Client: The target is a putative quinol monooxygenase from Gammaproteobacteria.
Target sequence: MNKVTLKGYIIVSSSDLKAIKGELARHIQLTRTEPGCLVFEVIQDSANPCRFDVYEEFVDNIAFQAHQARVKSSYWGEITAPLYGDDS
Starting binder sequence: LSPNAIVHAELKEGGEELSITITISSLRSKLRRYREAKRRGEETEETRKVEAAIALLRSLGLPL

Co-folded model of the target and the binder:
């Protein structure tokens, strides 16, 4: 089995902050309960509130793909199809 | 998300590591080819990089 590590960051506009913070806690909680999720951390940078640092580990690619499929059926089903130009 | 927002993702599995830094606007332009490749069951370095960026956005629960 090969552990999957995903790390990185996102830098958003200040106008996006409210949307991100409103959904973030729920996504962290849901992801951490998934089988095979070893680490799931999202940290807002203290010096730059528009930057979020992300670190994730999944036990194998099967667990990683299951996580992707779960989120895809809720949010990412919308982003992998053309958006309506609306953030609802 | 603003089209100027930036995503940087580093995906590591086994001995391989993929890295991508991309704006939201550029990511959106790549989505059609990505969806077509995934529908065919195709995996390329580009497809995995796009998936890594999408995965990072999913971690934040971002609507697009």
């Amino acid at each position: 089995m090969n552990k999957v590590t995903l790390k990185g960051y996102i830098i958003v506009s200040s106008s996006d902050l409210k949307a991100i913070k409103g959904e973030l806690a729920r996504h962290i909680q849901l992801t951490r309960t998934e089988p095979g999720c070893l680490v799931f951390e999202v940290i807002q940078d203290s010096a730059n509130p528009c930057r979020f640092d992300v670190y994730e580990e999944f036990v194998d690619n099967i667990a990683f793909q299951a996580h992707q499929a779960r989120v895809k059926s809720s949010y990412w089903g919308e982003i992998t199809a053309p958006l309506y130009g609306d953030d609802s | 998300l603003s089209p100027n927002a930036i995503v940087h993702a580093e995906l590591k599995e086994g001995g391989e590591e993929l890295s991508i830094t991309i704006t939201i606007s550029s990511l959106r332009s790549k989505l059609r080819r990505y969806r077509e490749a995934k529908r065919r069951g195709e995996e390329t370095e580009e497809t995995r990089k796009v998936e890594a960026a999408i995965a990072l956005l999913r971690s934040l629960g971002l609507p697009l």
Nobody has measured binding here: the structures and the effects discussed are all output from a structure prediction model. The first variant is p.Glu13Leu + p.Leu64Ile. Glu13, in the binder's first strand, packs against the target's Val4 and Asn61, while Leu64, at the tail, packs against Trp76 and Leu83. Is this variant predicted to show enhanced affinity over the current lead, the starting design?

Consultant: No, the predicted affinity is comparable, so the starting design stays the lead. Leu13 keeps Asn61 but loses Val4, and Ile64 has no steady target contact. Elsewhere, binder Leu57 now packs on Ile10, and the backbone of Arg58 hydrogen-bonds to His27. These gains may offset the losses.

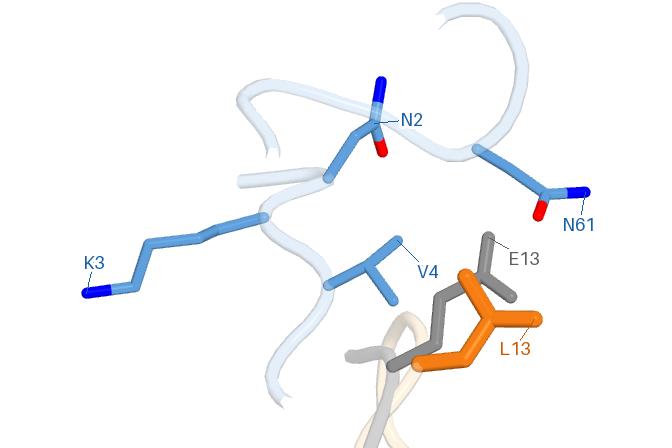
Close-up of p.Glu13Leu with the target's Asn2, Lys3, Val4 and Asn61; the old side chain is gray, the new one orange and the target residues blue. Here and below, any dashes link polar atoms that lie close in one sampled model; the text goes by what most predictions agree on, which may be fewer bonds.

Client: Next is p.Ile6Arg + p.Ala55Lys. Ile6 pairs backbone to backbone with the target's Ile11, and Ala55, in the second helix, packs on Phe64. Do these substitutions make the binder stickier to the target, as modelled?

Consultant: No, about equally sticky by prediction, and the lead is unchanged. Arg6 keeps the backbone pairing with Ile11. Lys55 still packs on Phe64, adds Gln68 and makes a backbone hydrogen bond to it. Position 6 probably tolerates the charge because its listed contact comes from the backbone, not the side chain.

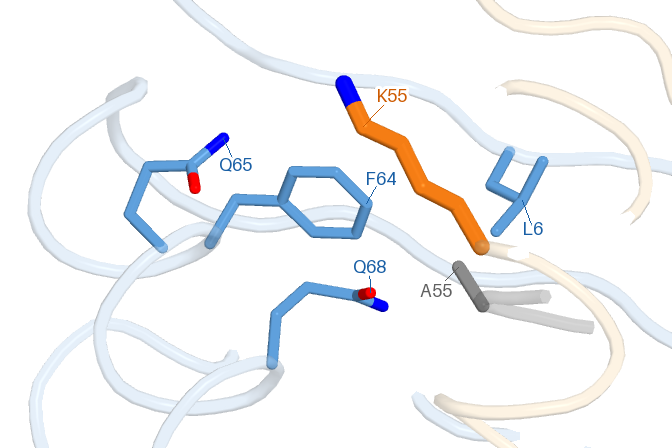
Close-up of p.Ala55Lys with the target's Leu6, Phe64, Gln65 and Gln68.

Client: Now p.Lys12Leu + p.Arg35Gln. Lys12, in the first strand, pairs through its backbone with the target's Thr5. Arg35, in the first helix, only grazes Ala81 and Pro82. Might this variant be expected to bind the target more poorly?

Consultant: No; predicted binding is similar, and the lead stands. Leu12 keeps the backbone pairing and also packs on Thr5, while Gln35 has no steady contact. Since Arg35 had so little to lose, its replacement plausibly costs little.

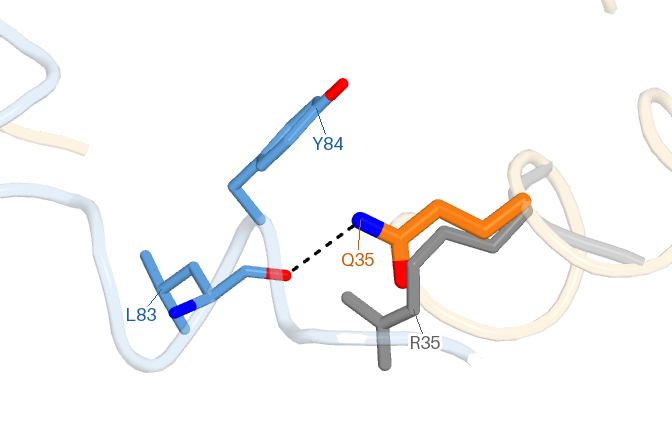
Close-up of p.Arg35Gln near the target's Leu83 and Tyr84, with the old binder laid onto the new pose.

Client: Take p.Lys12Gln alone, at that same strand position facing Thr5. Is the variant predicted to outperform the current lead at binding?

Consultant: No, they are predicted to perform alike, so the lead is kept. Gln12 holds the same backbone pairing with Thr5. Nearby, binder Glu10 gains a salt bridge with the target's Lys7, without a visible benefit in the prediction. Position 12 seems to work mainly through its backbone, which would explain why both Leu and Gln are accepted.

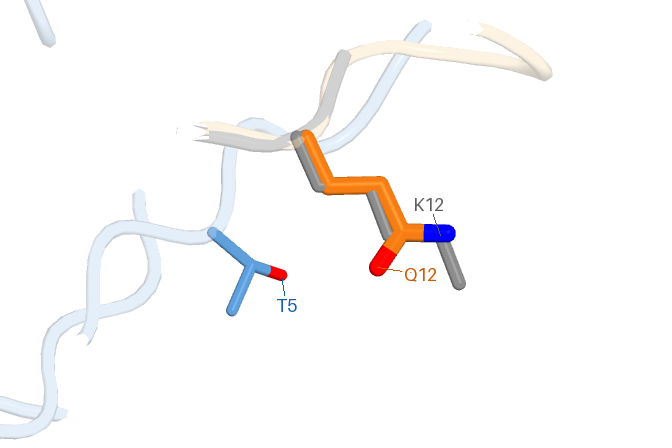
Close-up of p.Lys12Gln with the target's Thr5.

Client: Then p.Leu62Glu. Leu62 sits in the loop after the second helix and packs on the target's Ile20. Relative to the current lead, is this variant predicted to be a tighter or a looser binder?

Consultant: Tighter, by a plain margin in the prediction, and p.Leu62Glu becomes the current lead. The contacts don't readily explain it. Glu62 lies near the target's Glu78, a like charge that should be unfavorable. Leu56 and Leu57 now pack on Ile10, and the backbone of Arg58 hydrogen-bonds to His27, but Leu60 loses Val54. The Leu57 and Arg58 gains also appear with p.Glu13Leu + p.Leu64Ile, which is no improvement.

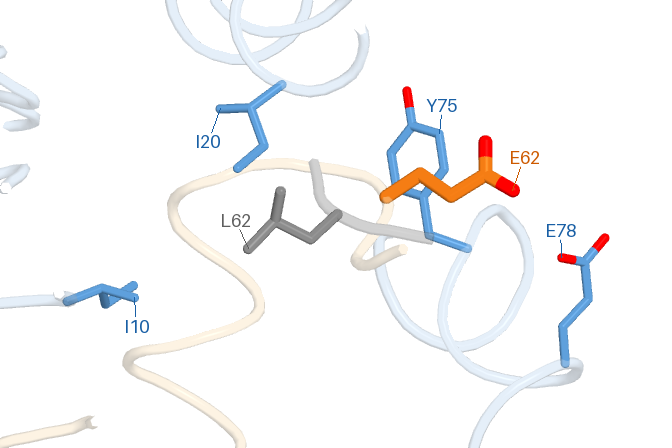
Close-up of p.Leu62Glu with the target's Ile10, Ile20, Tyr75 and Glu78.

Client: On that new lead, consider p.Ile6Lys, with Ile6 still paired by backbone to Ile11. Does it reduce the binder's predicted affinity for the target?

Consultant: No, it leaves the predicted affinity as is, and the lead remains. Lys6 keeps the backbone pairing, though Arg58 no longer packs on the target's Lys72. As with Arg at this position, the backbone contact survives a charged side chain, which likely accounts for the tolerance.

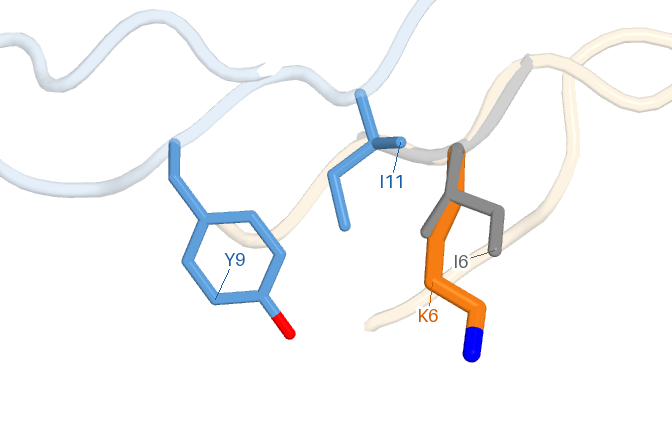
Close-up of p.Ile6Lys with the target's Tyr9 and Ile11.

Client: Next, p.Leu57Tyr + p.Leu64Val. Leu57, in the second helix, packs on Ile10 and Trp76; Leu64 has no steady target contact in this lead. Does the variant show enhanced predicted affinity over the current lead?

Consultant: No, comparable by prediction; the lead stays. Tyr57 keeps Ile10 and exchanges Trp76 for Ile79, and Val64 still touches nothing steadily. Arg58 loses its packing on Lys72 and Trp76. Tyr is aromatic but still largely nonpolar, so it can probably stand in for Leu here.

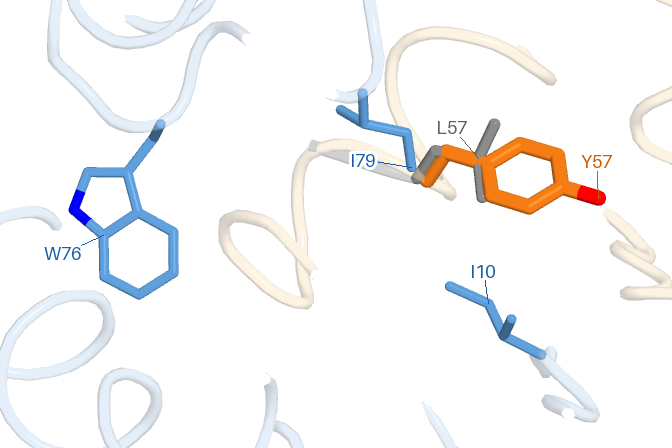
Close-up of p.Leu57Tyr with the target's Ile10, Trp76 and Ile79.

Client: What about p.Ala9Trp? Ala9 is in the middle of the pairing strand and makes only slight contact with the target's Leu6 and Lys7. Does the substitution make this binder stickier, according to the model?

Consultant: No, far less sticky by prediction, so the lead is retained. The model no longer settles on a reliable placement, so no new contacts can be read for Trp9. A likely cause is size: Trp is much larger than Ala, and the strand lies close to the target.

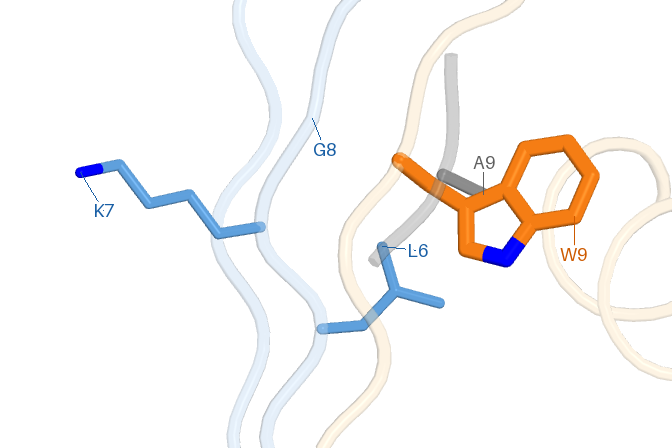
Close-up of p.Ala9Trp with the target's Leu6, Lys7 and Gly8.

Client: Now p.Ile22Leu, in the binder's second strand, where Ile22 has no steady target contact. Might this variant be expected to bind more poorly?

Consultant: No; similar binding is predicted, and the lead doesn't change. Leu22 has no steady target contact either. The two side chains are equally greasy and similar in size, so the swap is presumably mild for the binder's own fold.

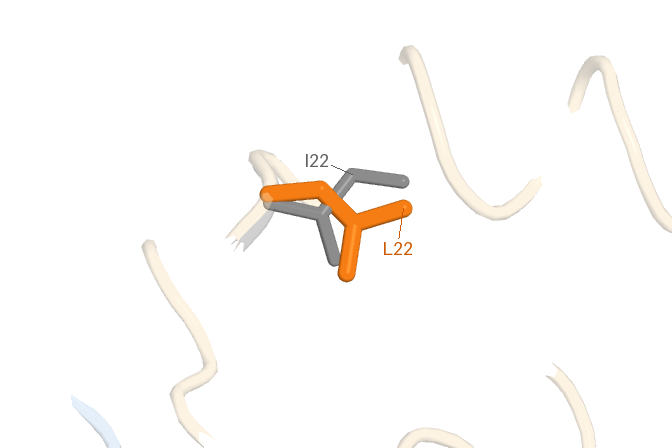
Close-up of p.Ile22Leu, with no target residue close enough to be drawn.

Client: Then p.Ala5Val. Ala5 lies in the loop leading into the first strand and lightly touches Ile11 and Val12 of the target. Is the variant predicted to outperform the current lead?

Consultant: No, the two are predicted to perform alike, and the lead is kept. Val5 packs on Val12, Ser2 gains a hydrogen bond to Asp16, and Pro63 packs on Tyr75. The contacts don't show why these additions bring no predicted gain.

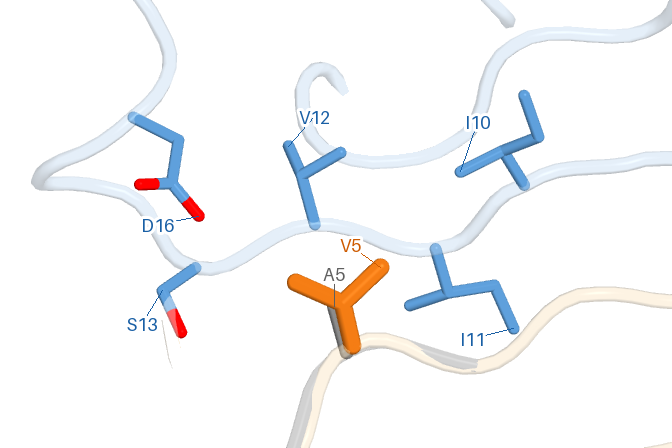
Close-up of p.Ala5Val with the target's Ile10, Ile11, Val12, Ser13 and Asp16.

Client: Consider p.Leu11Asn + p.Leu56Met. Leu11, in the first strand, packs on Leu6 and Phe64. Leu56, in the second helix, packs on Leu6, Tyr9, Ile10 and Val54. Is this a tighter or a looser binder than the current lead, by prediction?

Consultant: Looser, plainly so in the prediction; the lead stays. Asn11 makes only slight contact with Val4, Thr5, Leu6 and Phe64. Met56 keeps Leu6, Ile10 and Val54, trading Tyr9 for Lys7 and Gly8. Arg58 also loses Lys72. Placing a polar Asn against greasy residues may contribute, but the two substitutions are not separated.

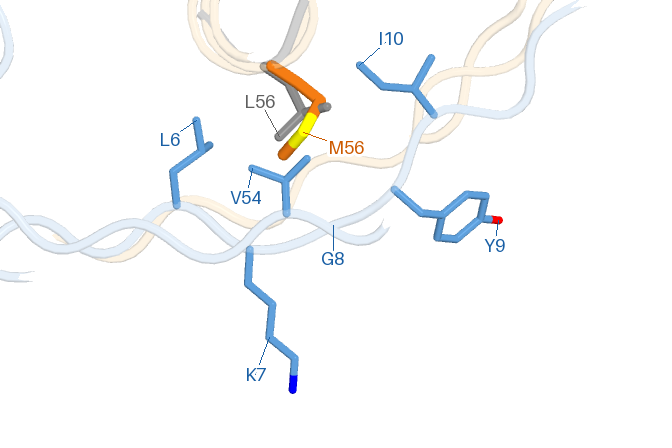
Close-up of p.Leu56Met with the target's Leu6, Lys7, Gly8, Tyr9, Ile10 and Val54.

Client: Next is p.Arg32Pro, in the first helix, where Arg32 just brushes the target's Leu83. Does it reduce the binder's predicted affinity?

Consultant: No, predicted affinity is left as is, and so is the lead. Pro32 has no steady target contact. Proline often disturbs helices, so this tolerance is surprising; the slight contact lost shows only that the target has little stake in the position.

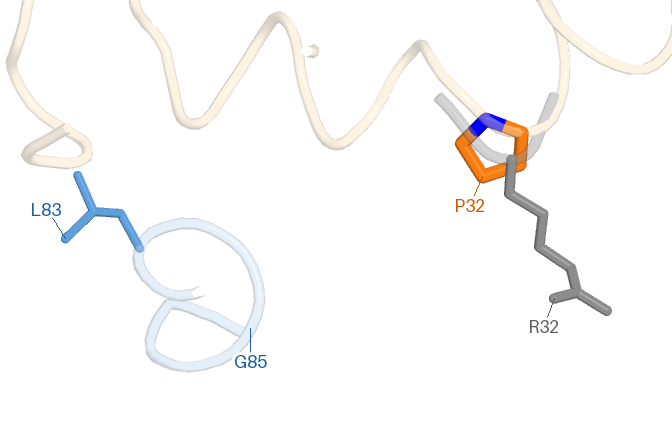
Close-up of p.Arg32Pro with the target's Leu83 and Gly85.

Client: And p.Ala55Pro + p.Leu64Gln? Ala55 packs on Phe64 from the second helix, and Leu64 has no steady contact. Does the variant show enhanced predicted affinity over the current lead?

Consultant: No, strongly diminished by prediction; the lead holds. Pro55 packs on both Phe64 and Gln68, and Gln64 grazes Lys72, but Arg58 loses Lys72 and Trp76. Proline fits poorly within a helix, and this helix lies against the target, so p.Ala55Pro is the likelier culprit. The pair is not tested apart.

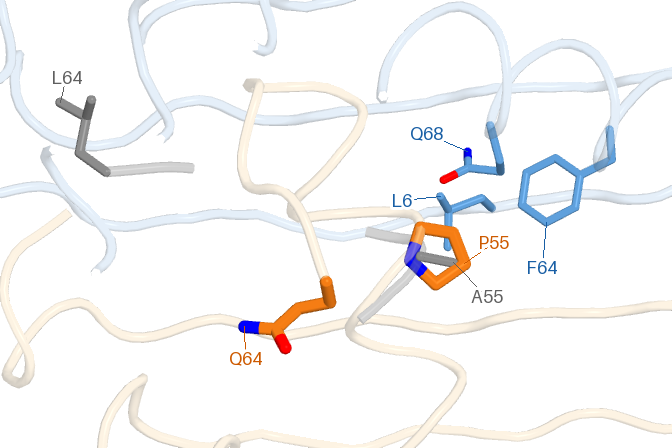
Close-up of p.Leu64Gln and p.Ala55Pro with the target's Leu6, Phe64 and Gln68, the old binder laid onto the new pose.

Client: Now p.Leu56Phe + p.Leu60Asn, both in the second helix. Leu56 packs on Leu6, Tyr9, Ile10 and Val54; Leu60 packs on Ile10, Ile20 and Phe52. Do they make the binder stickier in the model?

Consultant: No, far less sticky by prediction, and the lead is unchanged. The whole pose shifts. Phe56 keeps its old contacts and adds Gly8, whereas Asn60 packs on Val54 and hydrogen-bonds to Glu56 and, through its backbone, to Trp76. Ser59 picks up His67, but Leu57 loses Ile10 and Arg58 loses its hydrogen bonds to His27 and Gln68. Polar Asn in a greasy setting is a plausible contributor, though the shares can't be divided.

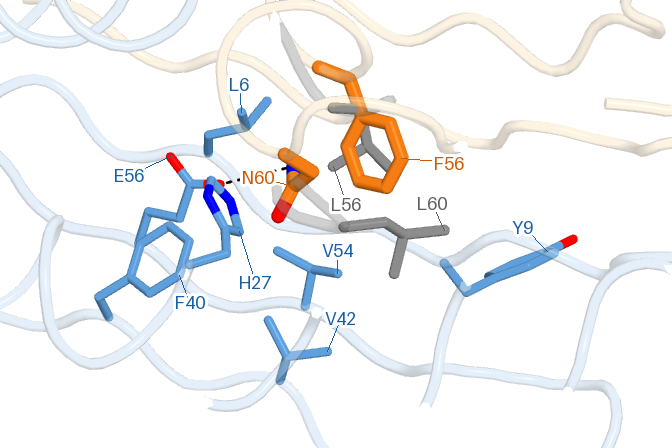
Close-up of p.Leu60Asn and p.Leu56Phe with the target's Leu6, Tyr9, His27, Phe40, Val42, Val54 and Glu56.

Client: Take p.Arg32Gln, at the first-helix position that brushes Leu83. Might it be expected to bind the target more poorly?

Consultant: No; similar binding is predicted, and the lead stays in place. Gln32 makes no steady target contact. Like Pro at the same site, it gives up only a slight touch, which probably explains the small effect.

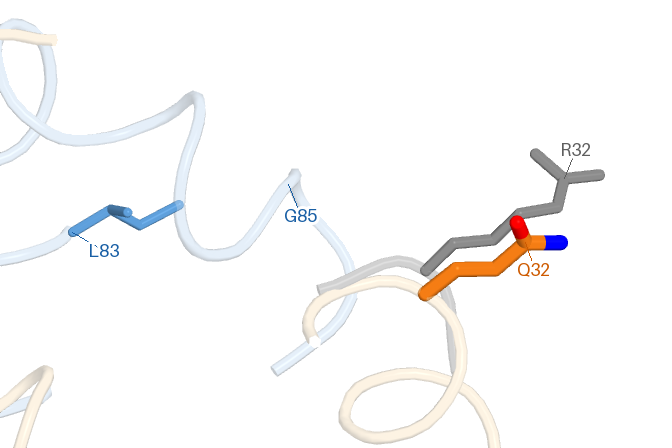
Close-up of p.Arg32Gln with the target's Leu83 and Gly85.

Client: Then p.Ser59Tyr. Ser59, in the second helix, packs on Phe40 and Val54, hydrogen-bonds to Glu56, and uses its backbone to hydrogen-bond to His27. Is the variant predicted to outperform the current lead?

Consultant: No, it underperforms by a wide margin in the prediction, so the lead stands. Tyr59 keeps the backbone bond to His27 and packs on His27 and Phe40, but the Glu56 hydrogen bond and the Val54 packing are gone. Tyr is probably too bulky for a place that suits a small polar residue.

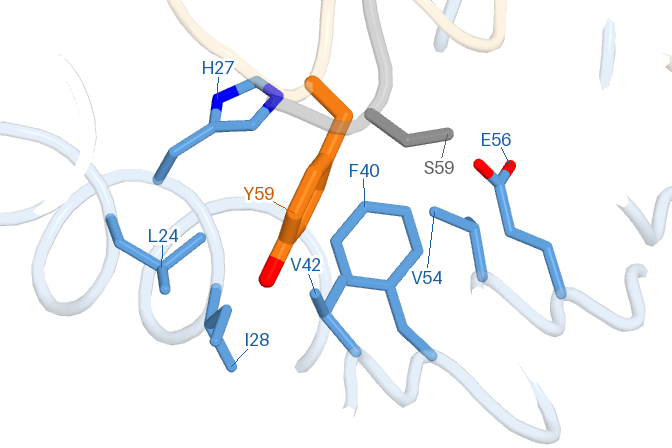
Close-up of p.Ser59Tyr with the target's Leu24, His27, Ile28, Phe40, Val42, Val54 and Glu56.

Client: Back to the first strand with p.Ile6Leu, where Ile6 pairs by backbone with Ile11. Is this a tighter or a looser binder than the current lead, as predicted?

Consultant: Neither; predicted affinity matches the lead, which is retained. Leu6 keeps the pairing and also packs on Ile11. Leu, Lys and Arg all preserve the backbone contact here, so the side chain itself seems to matter little.

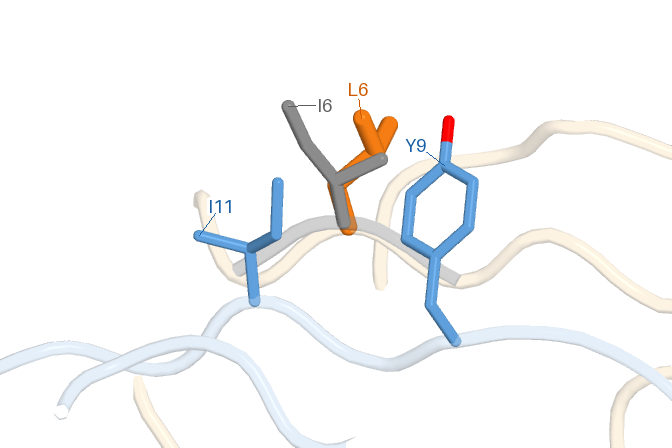
Close-up of p.Ile6Leu with the target's Tyr9 and Ile11.

Client: Next, p.Leu11Pro. Leu11 packs on the target's Leu6 and Phe64. Does this substitution reduce the binder's predicted affinity?

Consultant: Yes, it reduces it greatly in the prediction, and the lead stays. Pro11 has no steady target contact and the pose shifts. Lys12 loses its backbone pairing with Thr5, and Glu13 loses Val4 and Asn61, while Ser59 gains a backbone hydrogen bond to His67. Proline is a poor fit for a paired strand, which likely explains the damage.

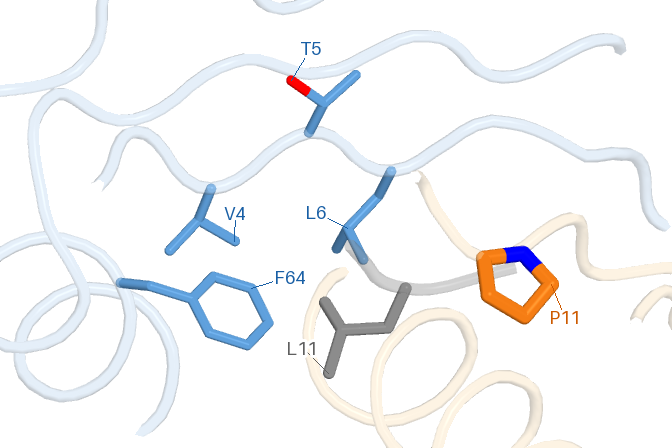
Close-up of p.Leu11Pro with the target's Val4, Thr5, Leu6 and Phe64.

Client: Consider p.Ile54Leu + p.Pro63Asn. Ile54, in the second helix, packs on Trp76, and Pro63, in the tail loop, grazes Tyr75. Does the variant show enhanced predicted affinity over the current lead?

Consultant: Yes, plainly enhanced by prediction, and it becomes the current lead. The contacts don't explain why. Neither Leu54 nor Asn63 touches the target steadily, Ala55 loses Phe64, and Arg58 loses Trp76 and sits near Lys72, a like charge. The benefit can't be assigned to either substitution.

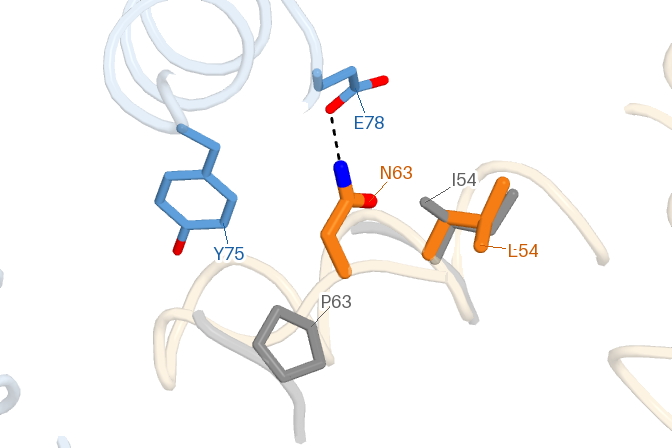
Close-up of p.Pro63Asn and p.Ile54Leu with the target's Tyr75 and Glu78, the old binder laid onto the new pose.

Client: Which design is best overall, then?

Consultant: By prediction, it is this last lead, which carries p.Leu62Glu + p.Ile54Leu + p.Pro63Asn relative to the start.
Final binder sequence: LSPNAIVHAELKEGGEELSITITISSLRSKLRRYREAKRRGEETEETRKVEAALALLRSLGENL

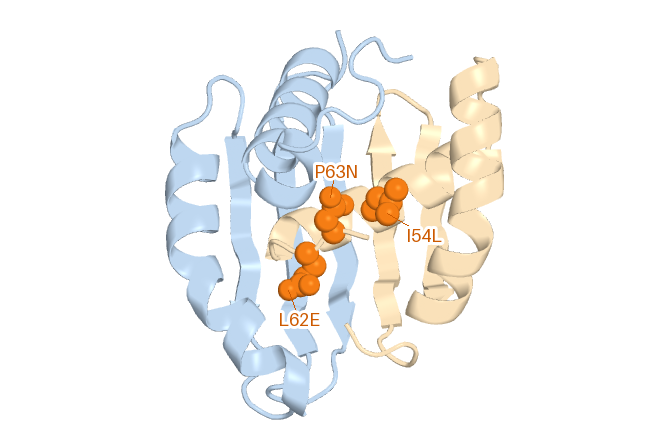
The whole final complex, with the target pale blue, the binder pale orange and the side chains that differ from the start shown as orange spheres.

Client: What does this target want from a binder?

Consultant: The predictions favor a strand paired with the target's edge and a greasy helix beside it. In the strand, Ile6, His8, Glu10 and Lys12 pair by backbone with Ile11, Tyr9, Lys7 and Thr5. Side chains at 6 and 12 are flexible; what counts is keeping the pairing. Position 9 favors a small residue over Trp. Position 11 favors a greasy one against Leu6 and Phe64: Pro is heavily penalized, and Asn does worse, though only tested alongside p.Leu56Met.

In the second helix, Leu56 and Leu60 cover Ile10 and its greasy neighbors. Keeping both as Leu is the safer choice, although their replacements were only tested in combinations. Position 57 accepts Tyr, at least together with p.Leu64Val. Ser59 should stay small and polar, near Glu56. Position 55 accepts Lys alongside p.Ile6Arg, while Pro there is suspect.

Around the edges, Glu at 62 is favored despite the nearby Glu78, and Leu54 with Asn63 is favored as a pair, both for reasons the contacts leave open. Substitutions at 5, 22 and 32 change little. Above all, avoid proline in the pairing strand, bulk at 9 or 59, and polar residues in the greasy core.